# A minibinder against a helix-turn-helix protein

The binder covered a largely helical surface of a helix-turn-helix protein from Paraburkholderia megapolitana, with exposed nonpolar side chains in the middle and charged ones around the rim.

Target sequence: MSYQELISKALKGRSVNSVAKILGIPQPSLDRYVKGTQIPNYDVAFRMAEEAGVPPGEAFKMLADEAKRRKEEGQKPSFSRCSK

Starting binder, 94 residues: QPQLSEELLGIAMIRFMMSVQKEYADELDYAEYHEGFIQVFAEMGISEERQQRLMNAGGKYEGQLSEAERKAIDALVAELRERFKKWAEALLAQ

The structures were computed, and every effect on binding described here came from calculation rather than experiment.

In the starting model, binder helices 1 and 2 surrounded target Tyr42, near Phe46 and Phe60. The loop between them approached target Lys71 and Arg81, while helix 3 lay along Pro55 and Gly57. Each mutant was built on the best design so far, called the template, and compared with it. All mutations were in the binder.

## Around target Tyr42 and Gly57

The binder with Tyr30Val, Phe37Trp and Asn56Arg was predicted to bind less avidly than the template. Valine kept target Ala67 and Phe79 but lost Ile39, Tyr42 and Leu63, which the tyrosine had reached. Trp37 left target Tyr42 and only grazed Phe60. Arg56 exchanged a hydrogen bond to the target's Gly57 backbone for a salt bridge with Glu58. The new charge pair apparently could not offset these losses.

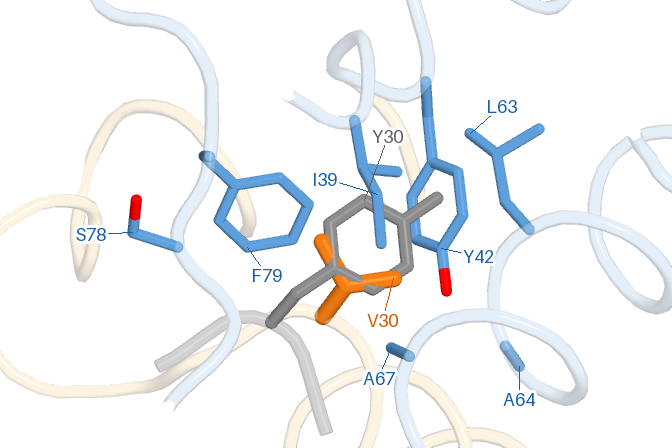
Tyr30Val near target Ile39, Tyr42, Leu63, Ala67 and Phe79, with the old side chain gray, the new one orange and target residues blue. Dashes in these pictures mark polar contacts in a single prediction; the text goes by what most predictions agree on, which may be fewer bonds.

Were the binder to take on Gln21Glu, Asp29Ser and Asn56Gln, the predicted result would be a large loss of binding. In the template, Gln21 and Asn56 hydrogen-bonded to the target backbone at Tyr42 and Gly57, and Asp29 paired with target Lys71. Serine could not keep that salt bridge, but the mutant had no reliable docked structure to show what mattered most.

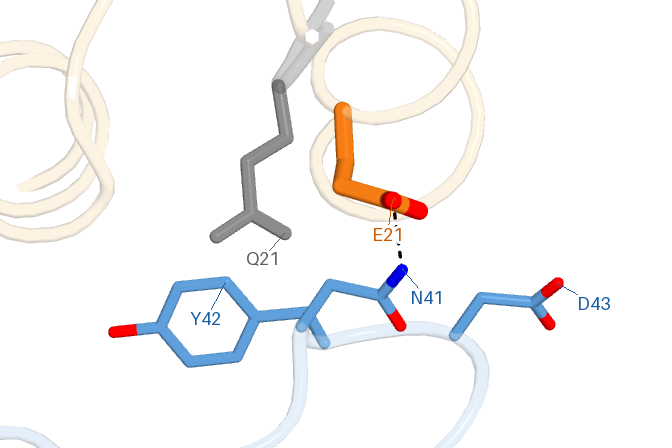
Gln21Glu beside target Asn41, Tyr42 and Asp43.

Here is what Glu32Gln, His34Gln and Gln52Arg did: they kept predicted affinity about unchanged. Gln32 lost a faint contact with target Lys71, and Gln34 stayed against Ala64 without histidine's hydrogen bond to Tyr42. Arg52 formed a salt bridge with target Glu58 but also approached the positive Lys61, so attraction and repulsion may have cancelled.

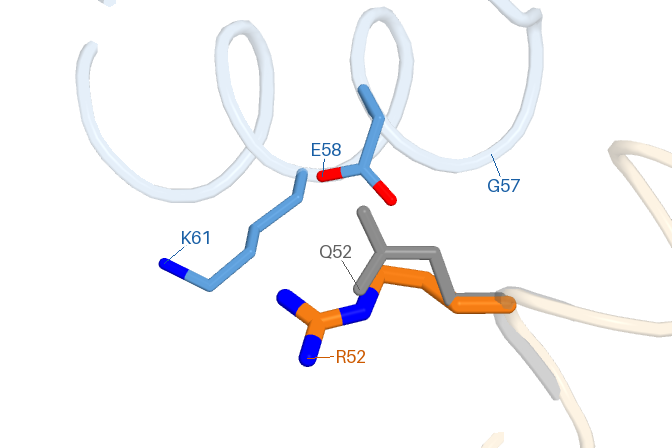
Gln52Arg with target Gly57, Glu58 and Lys61.

With Met18Ile in place, modelled binding was about the same as for the template. The shorter, branched side chain kept target Tyr42 and Asp43 but no longer reached Phe46. Elsewhere, binder Ile14 gained target Pro56 and Phe60, and binder Lys22 met Asp43, perhaps making up the difference.

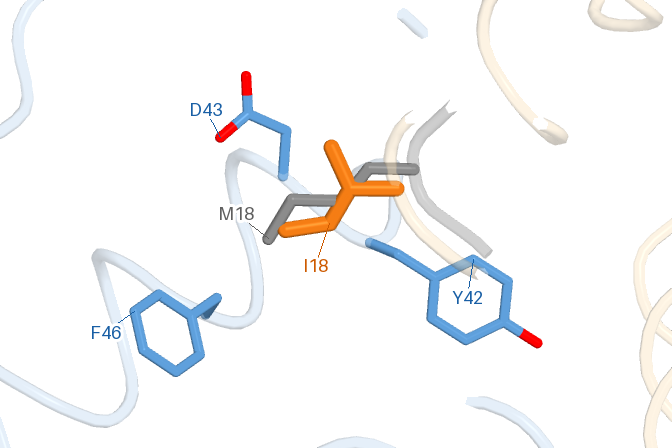
Met18Ile facing target Tyr42, Asp43 and Phe46.

The binder with Lys22Met, Leu28Phe and Gln52His was expected to bind less avidly. Met22 exchanged a glancing contact with target Cys82 for packing against Phe79, while Phe28 lost leucine's light touch on Arg81. His52 hydrogen-bonded to the backbone of target Gly57, where glutamine had simply rested. These small changes did not clearly explain the decline.

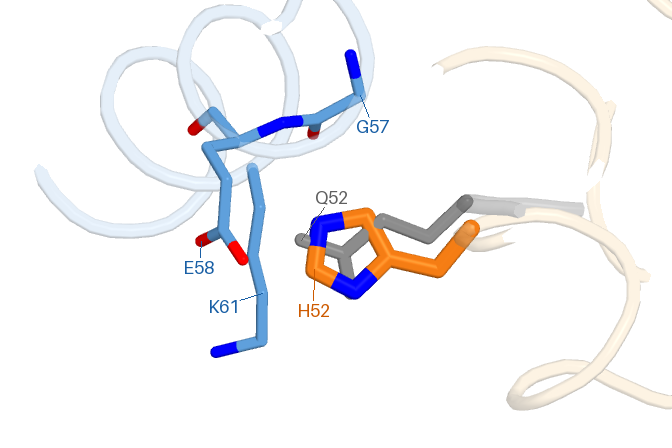
Gln52His near target Gly57, Glu58 and Lys61.

## The aromatic patch and its borders

Were the binder to carry Met17Ile, Asp26Gln and Gly59Trp, no real change in binding would be expected. Ile17, in helix 1, preserved methionine's contacts with target Tyr42 and Phe60, and Gln26 gave up only a marginal one with Arg81. Trp59, in helix 3, spread over target Phe46, Glu50 and Pro56, but binder Ile14 lost Phe46. The large ring may have replaced packing as much as added it.

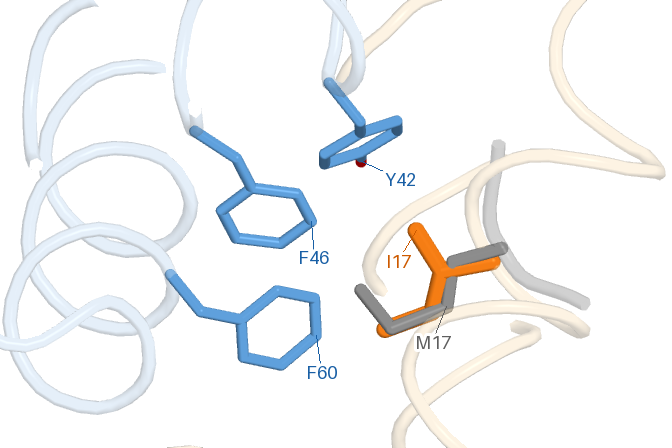
Met17Ile among target Tyr42, Phe46 and Phe60.

Together, Met17Trp, Phe37Ile and Asn56Val lowered predicted affinity. Trp17 still met target Tyr42 and Phe60, but Ile37 lost Tyr42, and Val56 lost both Pro55 and the hydrogen bond to Gly57. Valine has no polar group to offer a backbone, and isoleucine lacks an aromatic ring's reach, so either could have contributed.

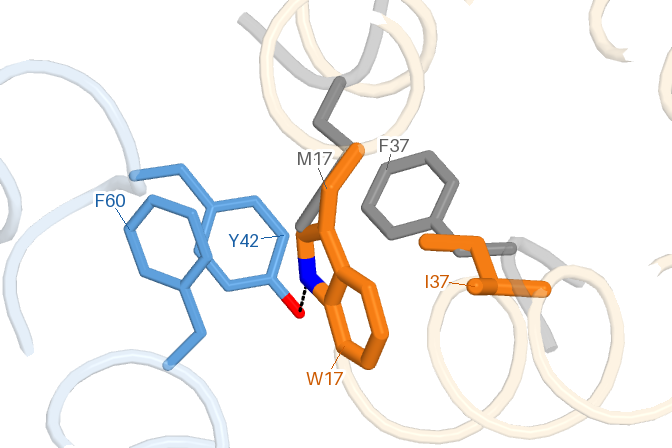
Met17Trp and Phe37Ile with target Tyr42 and Phe60.

With Tyr30Phe alone, computed binding was about the same as the template's. The ring kept target Ile39, Tyr42, Leu63 and Ala67, trading Phe79 for Ala64. This suggested that, in this template, the ring did the work against the nonpolar surface and the hydroxyl was dispensable.

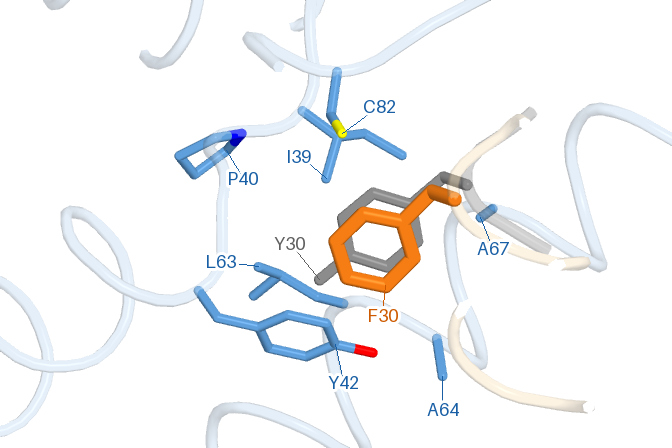
Tyr30Phe near target Ile39, Tyr42, Leu63, Ala64 and Ala67.

The binder with Leu28Tyr, Gln52His and Asn56Leu was predicted to bind less avidly. Leu28 had only brushed target Arg81, whereas Gln52 and Asn56 both lay against Gly57. Leucine could not reproduce asparagine's side-chain hydrogen bonding, a plausible cost, although the mutant's placement was too uncertain to confirm it.

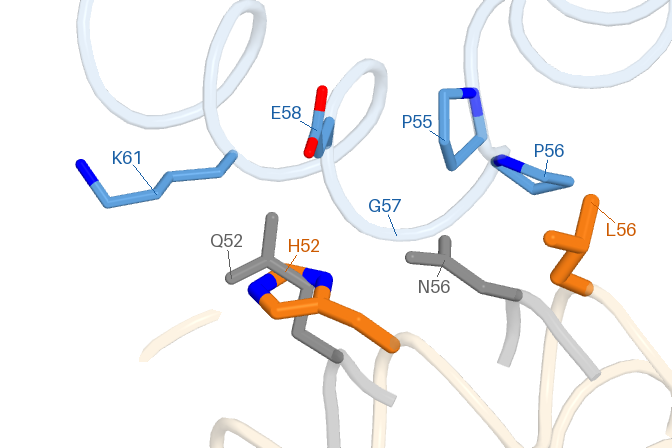
Gln52His and Asn56Leu along the target stretch from Pro55 to Glu58, with Lys61.

Were the binder to adopt Met17Trp, Glu32Tyr and Met55Thr, the modelled result would be a loss of binding. Both methionines had touched target Phe60, and Glu32 had sat loosely by Lys71. Replacing two flexible chains with a bulky ring and a short polar group may have spoiled the fit around Phe60, but no dependable arrangement emerged.

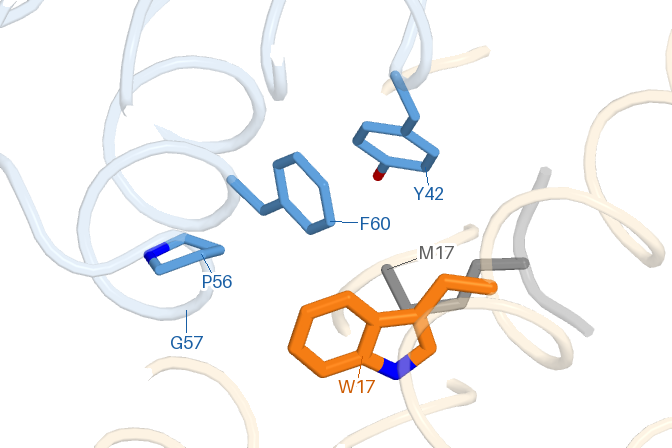
Met17Trp near target Tyr42, Pro56, Gly57 and Phe60.

The combination of Met17Gln, Gln21Leu and Glu35Thr sharply lowered predicted affinity. Glu35 had no stable target partner. The other mutations put a polar amide where Met17 had met target Tyr42 and Phe60, and a hydrocarbon where Gln21 had hydrogen-bonded to the Tyr42 backbone. That reversal of polarity was a likely cause, though the complex could not be modelled with confidence.

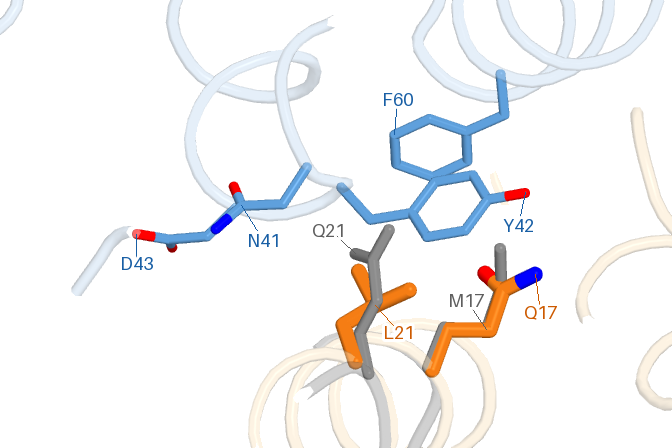
Gln21Leu and Met17Gln laid onto the template's pose, with target Asn41, Tyr42, Asp43 and Phe60.

## The binder's loop and helix 3

With Ala25Val, Leu28Glu and Glu35Thr in place, predicted binding was about level with the template. Val25 lost alanine's packing and backbone hydrogen bond with target Arg81, Glu28 grazed Lys71, and position 35 stayed out of contact. The binder shifted, and its Glu27 gained a hydrogen bond to the target's Ile39 backbone. Meanwhile Met18 left target Asp43, Met55 left Phe60, and Asn56 lost its bond to Gly57. The new seating seemed to compensate.

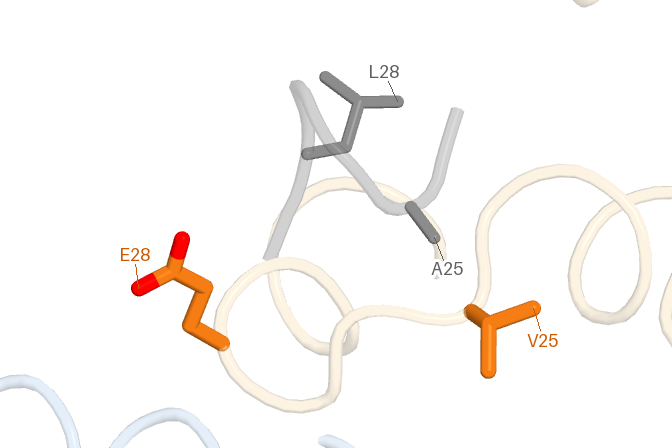
Leu28Glu and Ala25Val, with the old binder laid onto the new pose and no target residue close enough to draw.

The binder with Gln52Ile was expected to bind more avidly than the template. Isoleucine kept target Gly57 and added Lys61, while binder Ile14 gained Phe60 and Ala25 gained Lys84. Glycine leaves the backbone exposed and lysine has a long hydrocarbon stem, so a nonpolar group probably suited this spot, without the repulsion arginine had faced. This mutant became the template.

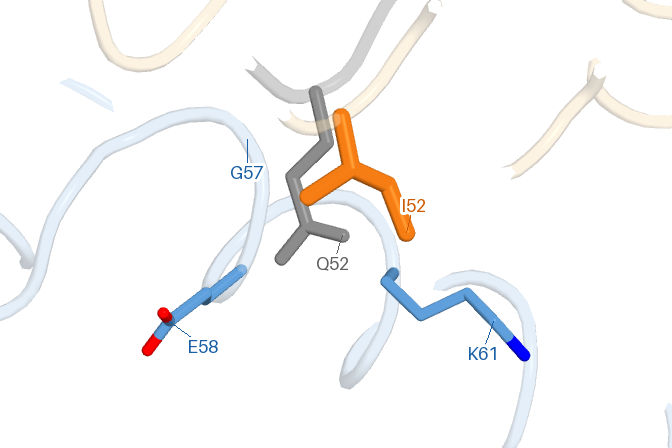
Gln52Ile with target Gly57, Glu58 and Lys61.

## Helices 1 and 2 beside target Asn41 to Asp43

Were this new template to take on Met18Ile, essentially no change in binding would be predicted. Again isoleucine held target Tyr42 and Asp43 and let go of Phe46, while binder Lys22 reached Asp43. Methionine's extra length appeared unnecessary, and the template stayed as it was.

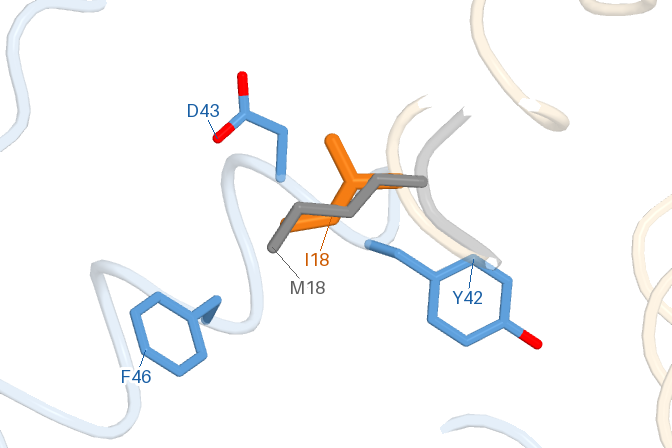
Met18Ile in the Ile52 template, beside target Tyr42, Asp43 and Phe46.

Introducing Gln21Glu, Tyr30Phe and Asn56Asp lowered computed affinity. Glu21 kept the hydrogen bond to the target's Tyr42 backbone but lost Cys82. In this template, Tyr30 hydrogen-bonded to the backbone of target Pro40 and Asn41, and phenylalanine did not. Asp56 kept its bond to target Gly57 but lost one to Glu58, whose negative charge it now shared. The missing hydrogen bonds offered a likely explanation, with no single mutation isolated.

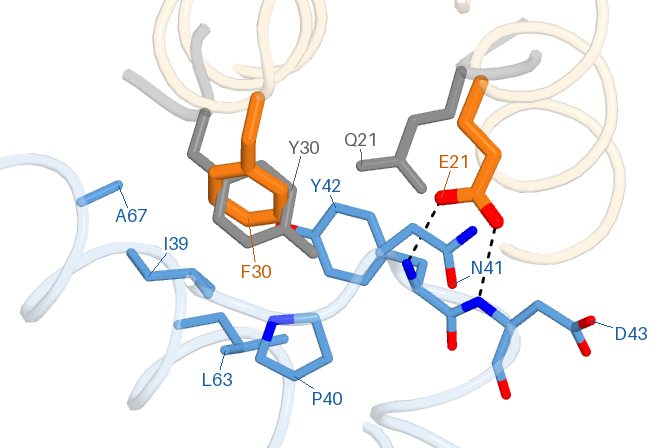
Tyr30Phe and Gln21Glu with target Ile39 to Asp43, Leu63 and Ala67.

With Met18Ile, Gln21Glu and His34Thr in place, predicted binding was stronger than for the template. Ile18 retained only target Asp43, while binder Met17 picked up Phe46. Glu21 hydrogen-bonded to the backbone of target Asp43 as well as Tyr42, as suits a carboxylate facing the start of a helix. His34 had touched only target Ala64 in this template; Thr34 also lay against Tyr42 and hydrogen-bonded to it. Binder Tyr33 joined in at Tyr42, although Tyr30 lost Leu63. A closer fit around Tyr42 may explain the gain, but Glu21 had also appeared in two mutants that fared worse, and credit belonged to the set. All three were carried forward.

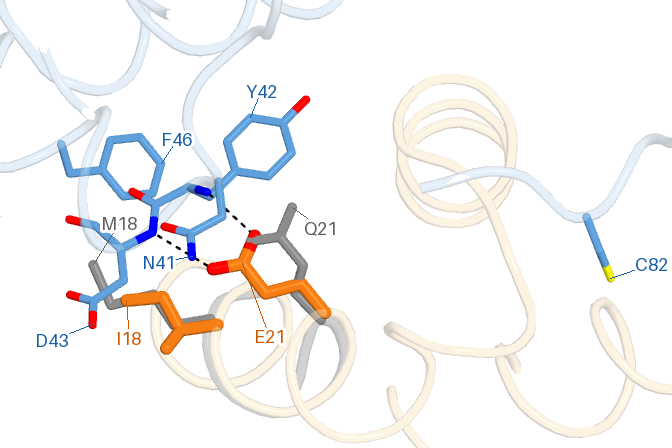
Gln21Glu and Met18Ile near target Asn41, Tyr42, Asp43, Phe46 and Cys82.

## What the target wants from a binder

The best design combined Met18Ile, Gln21Glu, His34Thr and Gln52Ile. It had a confidently modelled interface and was predicted to bind far better than the starting binder.

Final sequence: QPQLSEELLGIAMIRFMISVEKEYADELDYAEYTEGFIQVFAEMGISEERQIRLMNAGGKYEGQLSEAERKAIDALVAELRERFKKWAEALLAQ

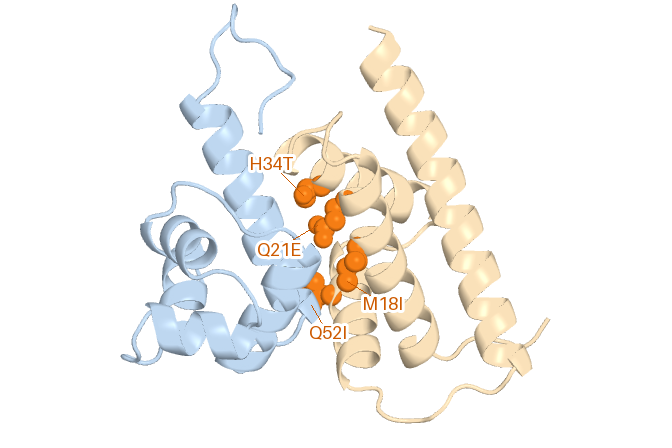
The final complex, with the target pale blue, the binder pale orange and side chains that differ from the start as orange spheres.

The predictions favored enclosing target Tyr42 with aromatic rings at binder positions 30, 33 and 37 and, in the final combination, a small hydroxyl-bearing threonine at 34. Target Phe46 and Phe60 were covered by aliphatic side chains at binder positions 14, 17, 38 and 55, and position 18 accepted methionine or isoleucine. The clearest single preference was isoleucine at binder position 52, against target Gly57 and Lys61.

The target's exposed backbone suited polar partners: glutamine at binder position 21, or glutamate alongside Ile18 and Thr34, and asparagine at 56. At the rim, binder Asp26, Asp29, Glu32 and Glu48 paired with target lysines and Arg81, though their individual worth was not established.

The predictions argued against replacing Asn56 or Phe37, shrinking Tyr30, or placing tryptophan or glutamine at 17, leucine at 21 or histidine at 52. Each warning came from combined mutations and so remained tentative. Overall, they favored moderately sized nonpolar groups against the aromatic patch, with the backbone hydrogen bonds on either side preserved.